Designing a small binder for a carboxymuconolactone decarboxylase-like protein

A tryptophan on a loop near the end of the chain marks this site, beside a helix that displays both oily and charged side chains. The target is a bacterial protein containing a carboxymuconolactone decarboxylase-like domain, and the binder is a 70-residue miniprotein with two helices joined by a loop.

Target sequence: MTQLERANWSPAKSEENLMTPEGKAELDKIREVRGYTLPVHEYLAELDPEMLKRYGNLASYTLFGDAEGRPMDLKTRFLVLVGVTTAVKGDREGIEWAAIRAIQNGATWKEVYEAAFMAALPAGIPAFEASCRAFNEMKKGDGWVDLEVPEE

Starting binder sequence: SREERRAFLKAERKALRREIRRLQADIAMYRYFIRNGDPDYDEEEIRENIARAEALLERLRALYRALKAA

Predicted starting complex, target first:
Amino acid sequence: MTQLERANWSPAKSEENLMTPEGKAELDKIREVRGYTLPVHEYLAELDPEMLKRYGNLASYTLFGDAEGRPMDLKTRFLVLVGVTTAVKGDREGIEWAAIRAIQNGATWKEVYEAAFMAALPAGIPAFEASCRAFNEMKKGDGWVDLEVPEE
Amino acid sequence: SREERRAFLKAERKALRREIRRLQADIAMYRYFIRNGDPDYDEEEIRENIARAEALLERLRALYRALKAA
């Protein structure tokens, strides 16, 4: 047996274990809810489908669960998430995602900025300013400014 | 009445602004998928969705202008 053969794990067995039916099913559920997957989701689908399931259930319950059966509608939940992600100084992509979801559920940009501003008191003005930069760049990049159709 | 017509058109424009805003957010979400998701997974479908959404957005803007001119 060559040194190369001894150094390698068993590729055929690894390929057979890359994705179980359970892992694929949990990934598909996430895709239905979010419209895409992240590298961490695919990682967990291979590594630990039960962990992916619990991760997905938490996100589904907190962010997407039955709005009519619960006190906060989806608009309110995502505006809260804008404030929280601003306050913890989350990464730009997560802050952008929260803003997009809030607007998808009926928020205005004015409401998104106000939600981020709530973070300024507990987390400081720089946290609010960072979120505003992310929103301003996203708005410019995606053509959100529409001079013919006022936001009001 | 004239007053009733004006109020109706204003309400229609308000509802249309909300739909335009929602559609803009949908397009932004699709672009977010391309930037942050697995690009090899359904990327062509996402780009087709963007194209369809942009076409609809232009139609809604035209409708908004028509309602404003009425």

All structures here, and all verdicts on whether binding rises, falls or holds, are computed rather than measured.

At the start, the binder's first helix lies along the target's W97, I100, I103 and Q104 and against that loop tryptophan, W144. Each trial places mutations in the running best, which is initially the starting binder.

Should A25Y+Y32W be considered a gain-of-binding variant? No, it is predicted to lose a great deal of binding. The binder's A25 nestles against the target's I103, Q104 and W144, while its Y32 touches the target's Y36, E93 and W97. Both replacements are larger, and the variant finds no reliable position on the target. Crowding is a plausible cause, though either mutation could be responsible.

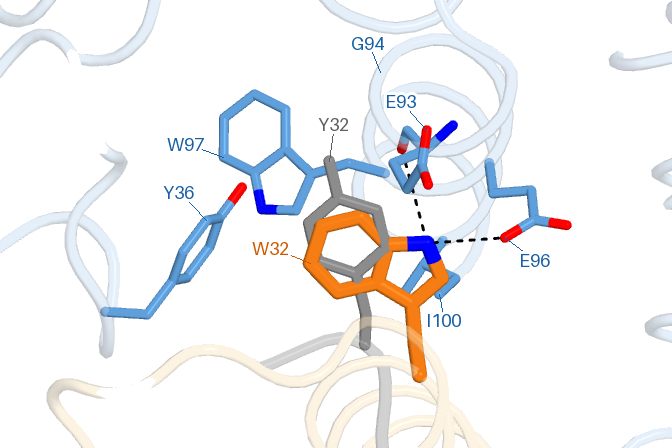
Y32W near the target's Y36, E93 and W97, with the old side chain in gray, the new one in orange and target residues in blue. The close-ups each come from a single predicted structure, whose polar contacts are dashed; the discussion ignores those that don't recur across predictions.

Does R22Y+N36W make this binder a better binder? No, the prediction is for a far worse one. The binder's R22 rests on the target's Q104 and hydrogen-bonds to its backbone, while the binder's N36 only grazes the target's L38, P39 and E93. With aromatic rings at both positions, no convincing complex forms. Losing arginine's long, flexible hydrogen-bond donor may matter, as may tryptophan's bulk.

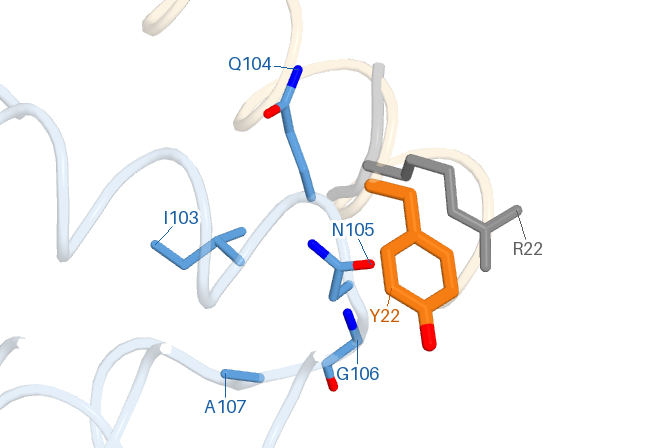
R22Y, laid onto the earlier pose, near the target's I103, Q104 and N105.

In terms of predicted binding, is P39G an improvement or a regression over the running best? A large regression. The binder's P39 sits in the connecting loop with no lasting contact to the target, so contacts do not explain why the docking becomes uncertain. Proline restricts a backbone and glycine frees it, which suggests that the loop's shape matters.

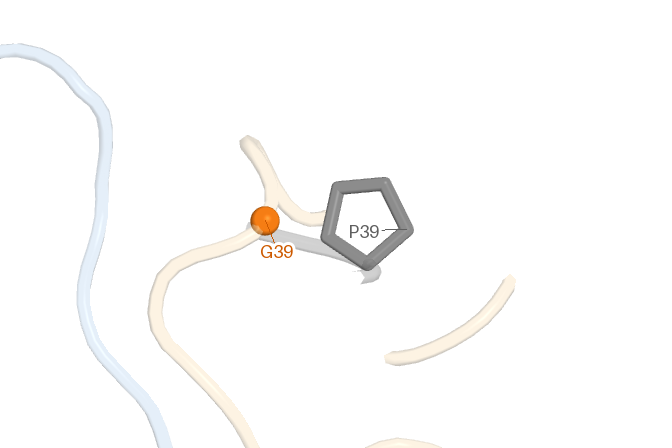
P39G, laid onto the earlier pose, with no target residue close enough to draw.

Can you tell whether predicted binding gets worse or better with A25S+A28T+R35K? Much worse, most likely. Like A25, the binder's A28 faces the target closely, touching I100, D142 and W144 there. The binder's R35 forms a salt bridge with the target's E96. The mutations add hydroxyls to both alanine sites and shorten the reach of the positive charge. Each looks modest, yet together they leave no dependable pose.

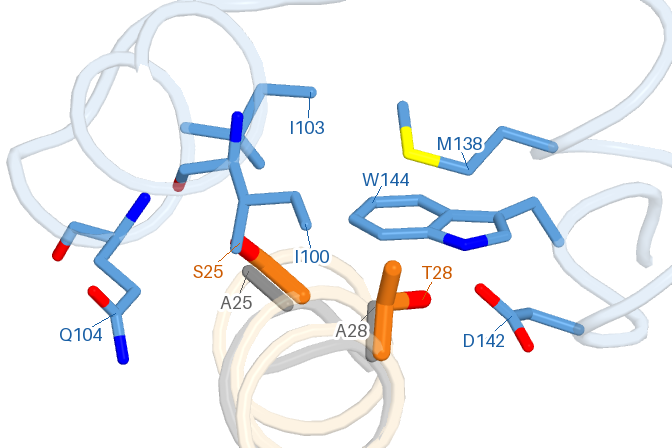
A25S+A28T, laid onto the earlier pose, near the target's I100, I103, D142 and W144.

Should N36K be considered a gain-of-binding variant? No, predicted binding is about neutral. Where the binder's asparagine hardly meets the target, lysine makes a salt bridge with the target's E96. However, the binder shifts, and its Q24 and A25 lose touch with the target's W144 and I103, respectively. Gains and losses appear to cancel, and the starting binder remains the running best.

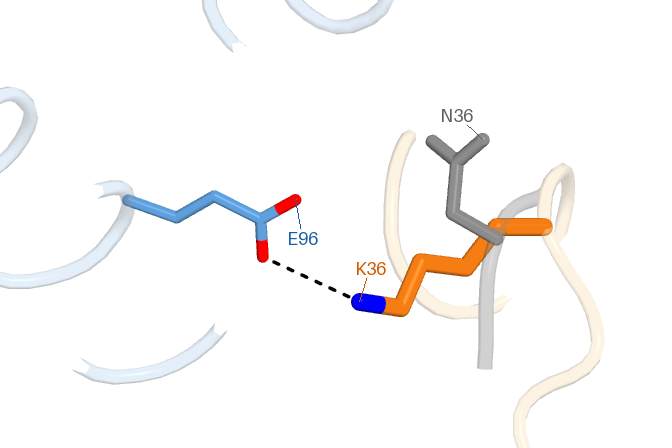
N36K beside the target's E96, with the old binder laid onto the new pose.

Does I20N+F33L make this binder a better binder? Yes, it is predicted to. The binder's I20 has no consistent partner, whereas N20 hydrogen-bonds to the backbone of the target's V145 and lies against L147. At binder position 33, leucine keeps phenylalanine's contact with the target's Y36 but gives up G35. An amide suits the exposed backbone of a loop, so N20 is an appealing explanation, although neither mutation is tested alone. Both are carried forward.

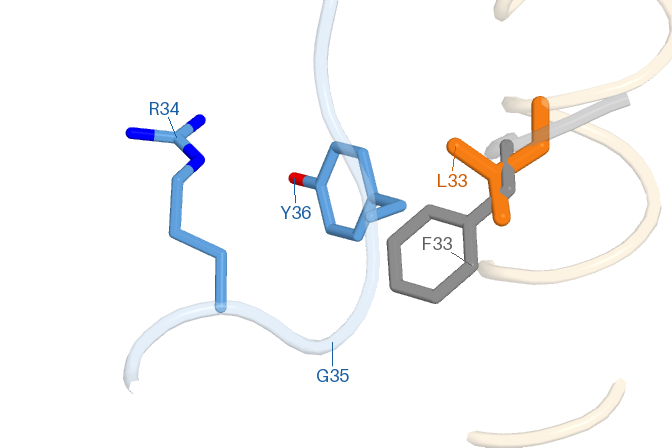
F33L beside the target's R34, G35 and Y36.

In terms of predicted binding, is A28S an improvement or a regression over the running best? An improvement. Serine keeps alanine's contact with the target's I100 and adds hydrogen bonds to the target's D142 and W144. A small hydroxyl seems well suited to a close-fitting spot with polar partners at its edge. The earlier threonine also offered a hydroxyl, but it is branched and came with other mutations. A28S joins the running best.

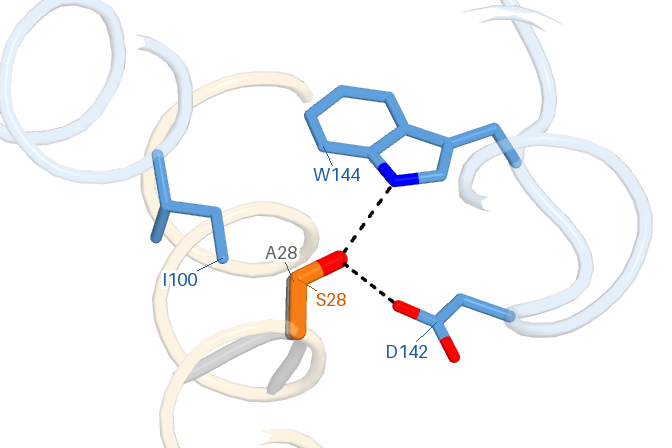
A28S among the target's I100, D142 and W144.

Can you tell whether predicted binding gets worse or better with Y32L+N36K+E54R? Better, most likely. At binder position 32, tyrosine lies against the target's E93 and W97, whereas leucine lies against its Y36 and W97, a good match of oily side chain and aromatic rings. The binder's K36 now forms a salt bridge with the target's E93 and also touches Y36. R54, on the binder's second helix, just brushes the target's D142, which the old glutamate did not. Since N36K alone was neutral earlier, the benefit may depend on its companions or on the updated binder. All three are kept.

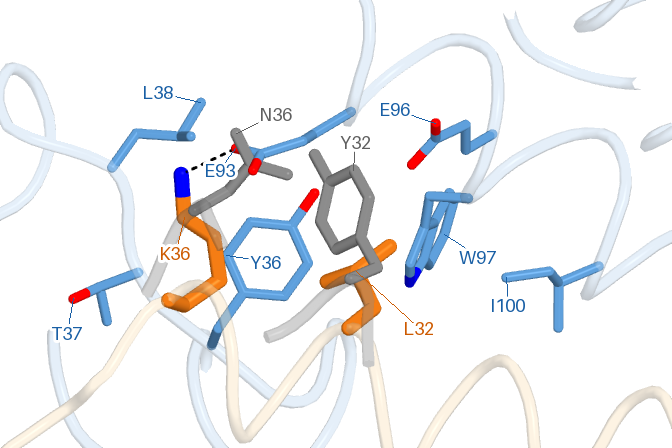
Y32L+N36K near the target's Y36, E93 and W97.

Should R17F+R21I+A25F be considered a gain-of-binding variant? No, a large loss is predicted. The binder's R17 lies along the target's L147 and E148, and its R21 hydrogen-bonds to the backbone of the target's A107. Hydrophobic replacements cannot donate such a side-chain bond, and a ring again occupies the snug position of A25. The model cannot place this variant with confidence.

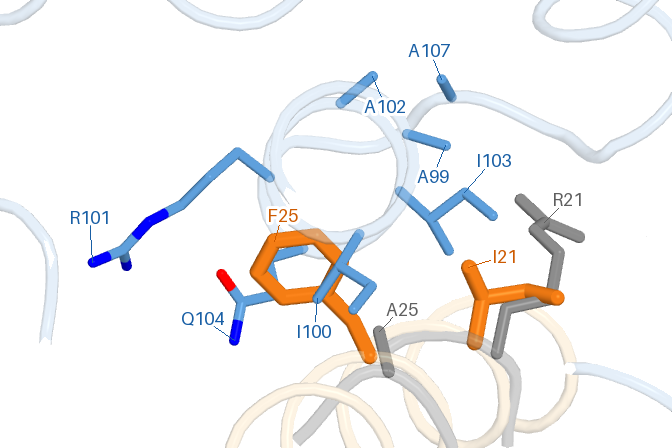
A25F+R21I, laid onto the earlier pose, near the target's I103, Q104 and A107.

Does D38N+D40M make this binder a better binder? No, it is predicted to be no different. Both aspartates, in the binder's loop, form salt bridges with the target's R31. Afterward, M40 still leans on that arginine, and N38 only skims the target's G35 and Y36. The bridges appear dispensable, perhaps because they are exposed to water, or because removing D40 also relieves repulsion from the target's D28. The running best is unchanged.

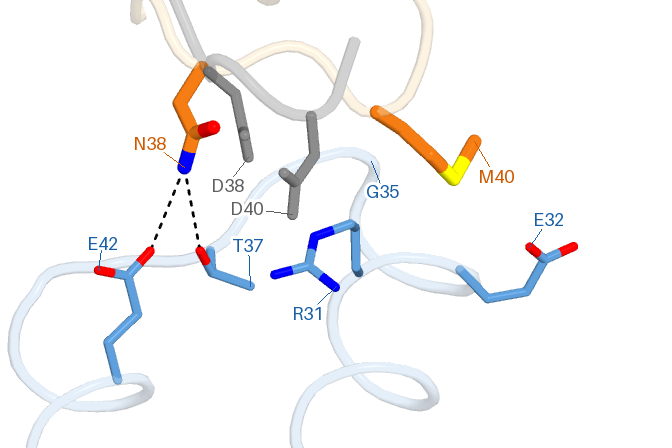
D40M+D38N near the target's R31, G35 and T37, with the old binder laid onto the new pose.

In terms of predicted binding, is Q24K+S28G+Y64K an improvement or a regression over the running best? A steep regression. The binder's Q24 lies on the target's W144 and hydrogen-bonds to the V145 backbone, S28 bonds to the target's D142 and W144, and Y64 covers the target's L147. All three mutations disturb the hold on one target loop, and glycine may also weaken the helix. No trustworthy pose remains.

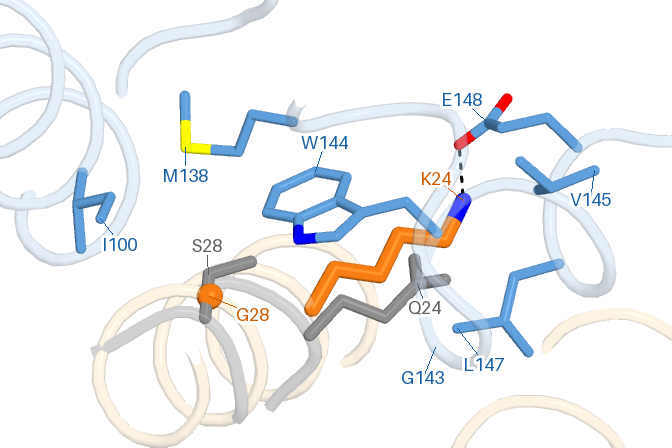
Q24K+S28G near the target's I100, W144 and V145.

Can you tell whether predicted binding gets worse or better with R17H+R18H+R54M? Worse, most likely. The binder's H17 keeps arginine's contact with the target's L147 but trades E148 for V149. Binder position 18 stays clear of the target, and M54 settles against the target's D142. Little packing is lost, so the cost may come from removing positive charge near an acidic stretch of the target.

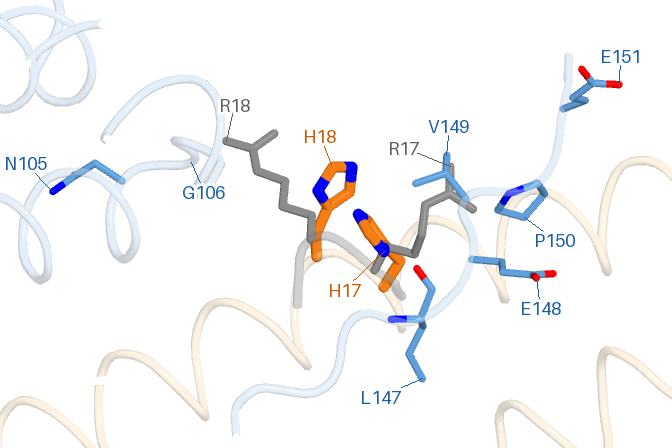
R17H+R18H near the target's L147, E148 and V149.

Should S28F+L32F+K36R be considered a gain-of-binding variant? No, it is predicted to lose binding heavily. The binder's F28 reaches the target's W109 in addition to serine's neighbors, but forfeits the hydrogen bonds to D142 and W144. Its F32 loses leucine's contact with the target's W97, while its R36 preserves the bridge to E93. The binder's A25 also comes off the target's W144. The rings may be propping the helix away, so touching more residues need not mean fitting better.

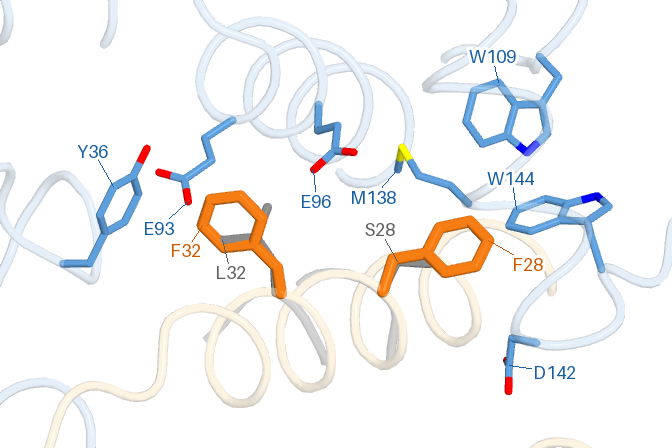
S28F+L32F near the target's Y36, W109, D142 and W144.

Does K36R+Y41E+D42T make this binder a better binder? No, a much worse one, by prediction. The binder's Y41 rests on the target's G35 and hydrogen-bonds to its backbone, whereas E41 holds on to nothing. Binder position 42 has no steady partner before or after. The pose shifts, R36 lacks lysine's salt bridge to the target's E93, and the binder's D40 lets go of the target's R31. Losing the ring at 41 is one possible trigger.

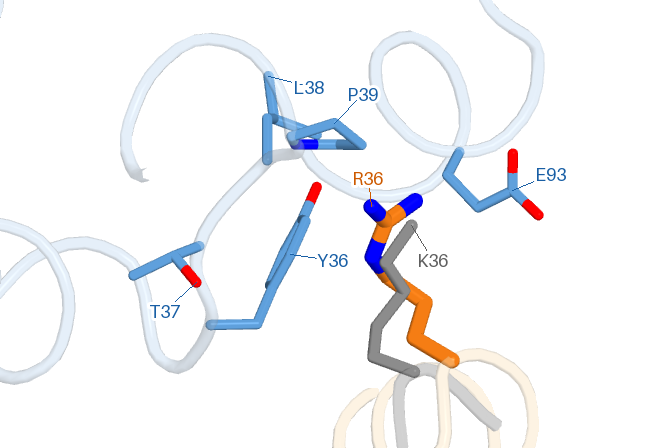
K36R near the target's Y36, T37 and E93.

In terms of predicted binding, is Y41F an improvement or a regression over the running best? Neither; it performs on par. Phenylalanine gives up the hydrogen bond to the target's G35 and lies against the target's R31 and Y36 instead. The hydroxyl therefore seems optional when a ring remains. The running best keeps its tyrosine.

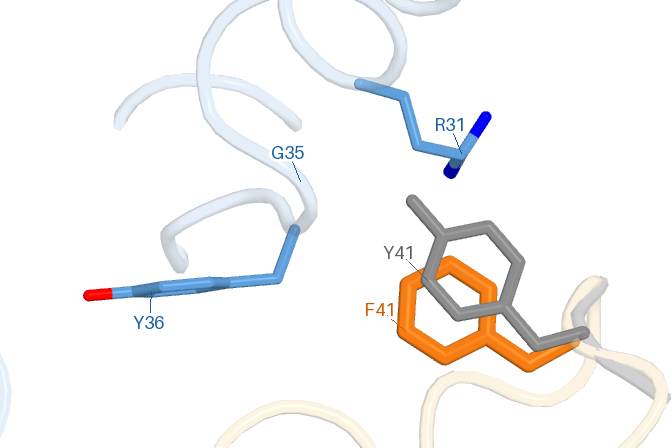
Y41F near the target's R31, G35 and Y36.

Can you tell whether predicted binding gets worse or better with M29L+D38N? Worse, most likely. The binder's M29 extends across the target's W97, I100 and R101, which the shorter, branched leucine hardly reaches. N38 again loses the salt bridge to the target's R31. Because D38N was tolerated alongside D40M, suspicion falls on M29L, though this trial does not isolate it.

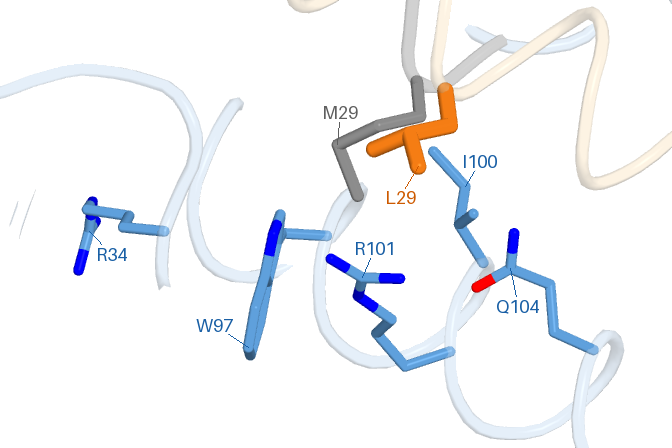
M29L near the target's W97, I100 and R101.

Should L33E+R35D be considered a gain-of-binding variant? No, predicted binding drops sharply. The binder's E33 still touches the target's G35 but loses leucine's contact with Y36. Its D35 makes no lasting contact, where arginine had bridged to the target's E96, and the binder's loop loses bonds to the target's R31 and G35. New negative charges probably sit poorly near the target's E93 and E96.

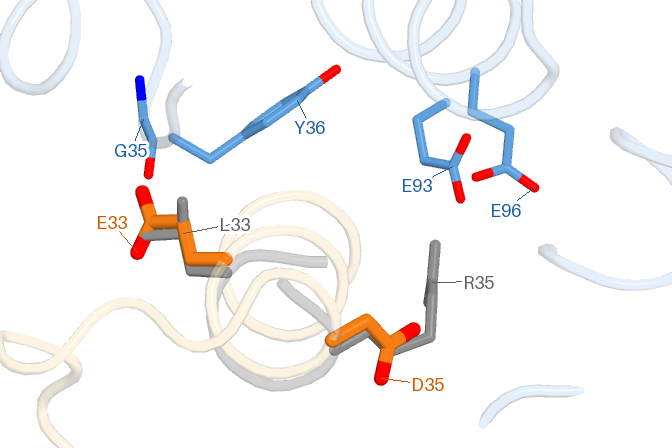
L33E+R35D near the target's G35, Y36, E93 and E96.

The best design overall carries I20N+A28S+Y32L+F33L+N36K+E54R. It is predicted to bind far better than the starting binder, and its interface is modelled with confidence.

Final binder sequence: SREERRAFLKAERKALRRENRRLQADISMYRLLIRKGDPDYDEEEIRENIARARALLERLRALYRALKAA

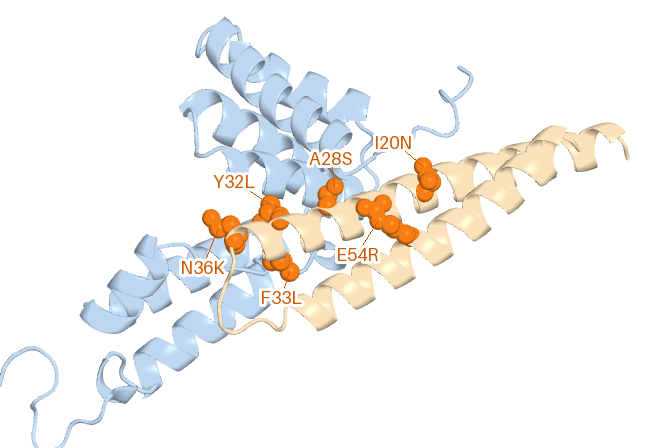
The whole final complex, with the target in pale blue, the binder in pale orange and the side chains that differ from the start as orange spheres.

The predictions favor a binder whose first helix fits closely against the target's I100, I103 and W144, with alanine at binder position 25 and serine at 28. That serine, bonding to the target's D142 and W144, is the only gain traced to a single mutation. The preferred oily contacts are a long methionine at 29 and leucines at 32 and 33, covering the target's W97, I100 and Y36.

Around this core, the predictions favor hydrogen-bond donors at binder positions 20, 21 and 24 for the target's loop backbones, and positive side chains at 17, 35, 36 and 54 near its acidic residues. In the binder's loop, they favor proline at 39 and accept either tyrosine or phenylalanine at 41, while the aspartates at 38 and 40 look replaceable. They argue against rings at 25 and 28, larger rings at 32, acids at 33 and 35, and glycine at 39, although all but the last of these warnings rest on mutations tried in combination.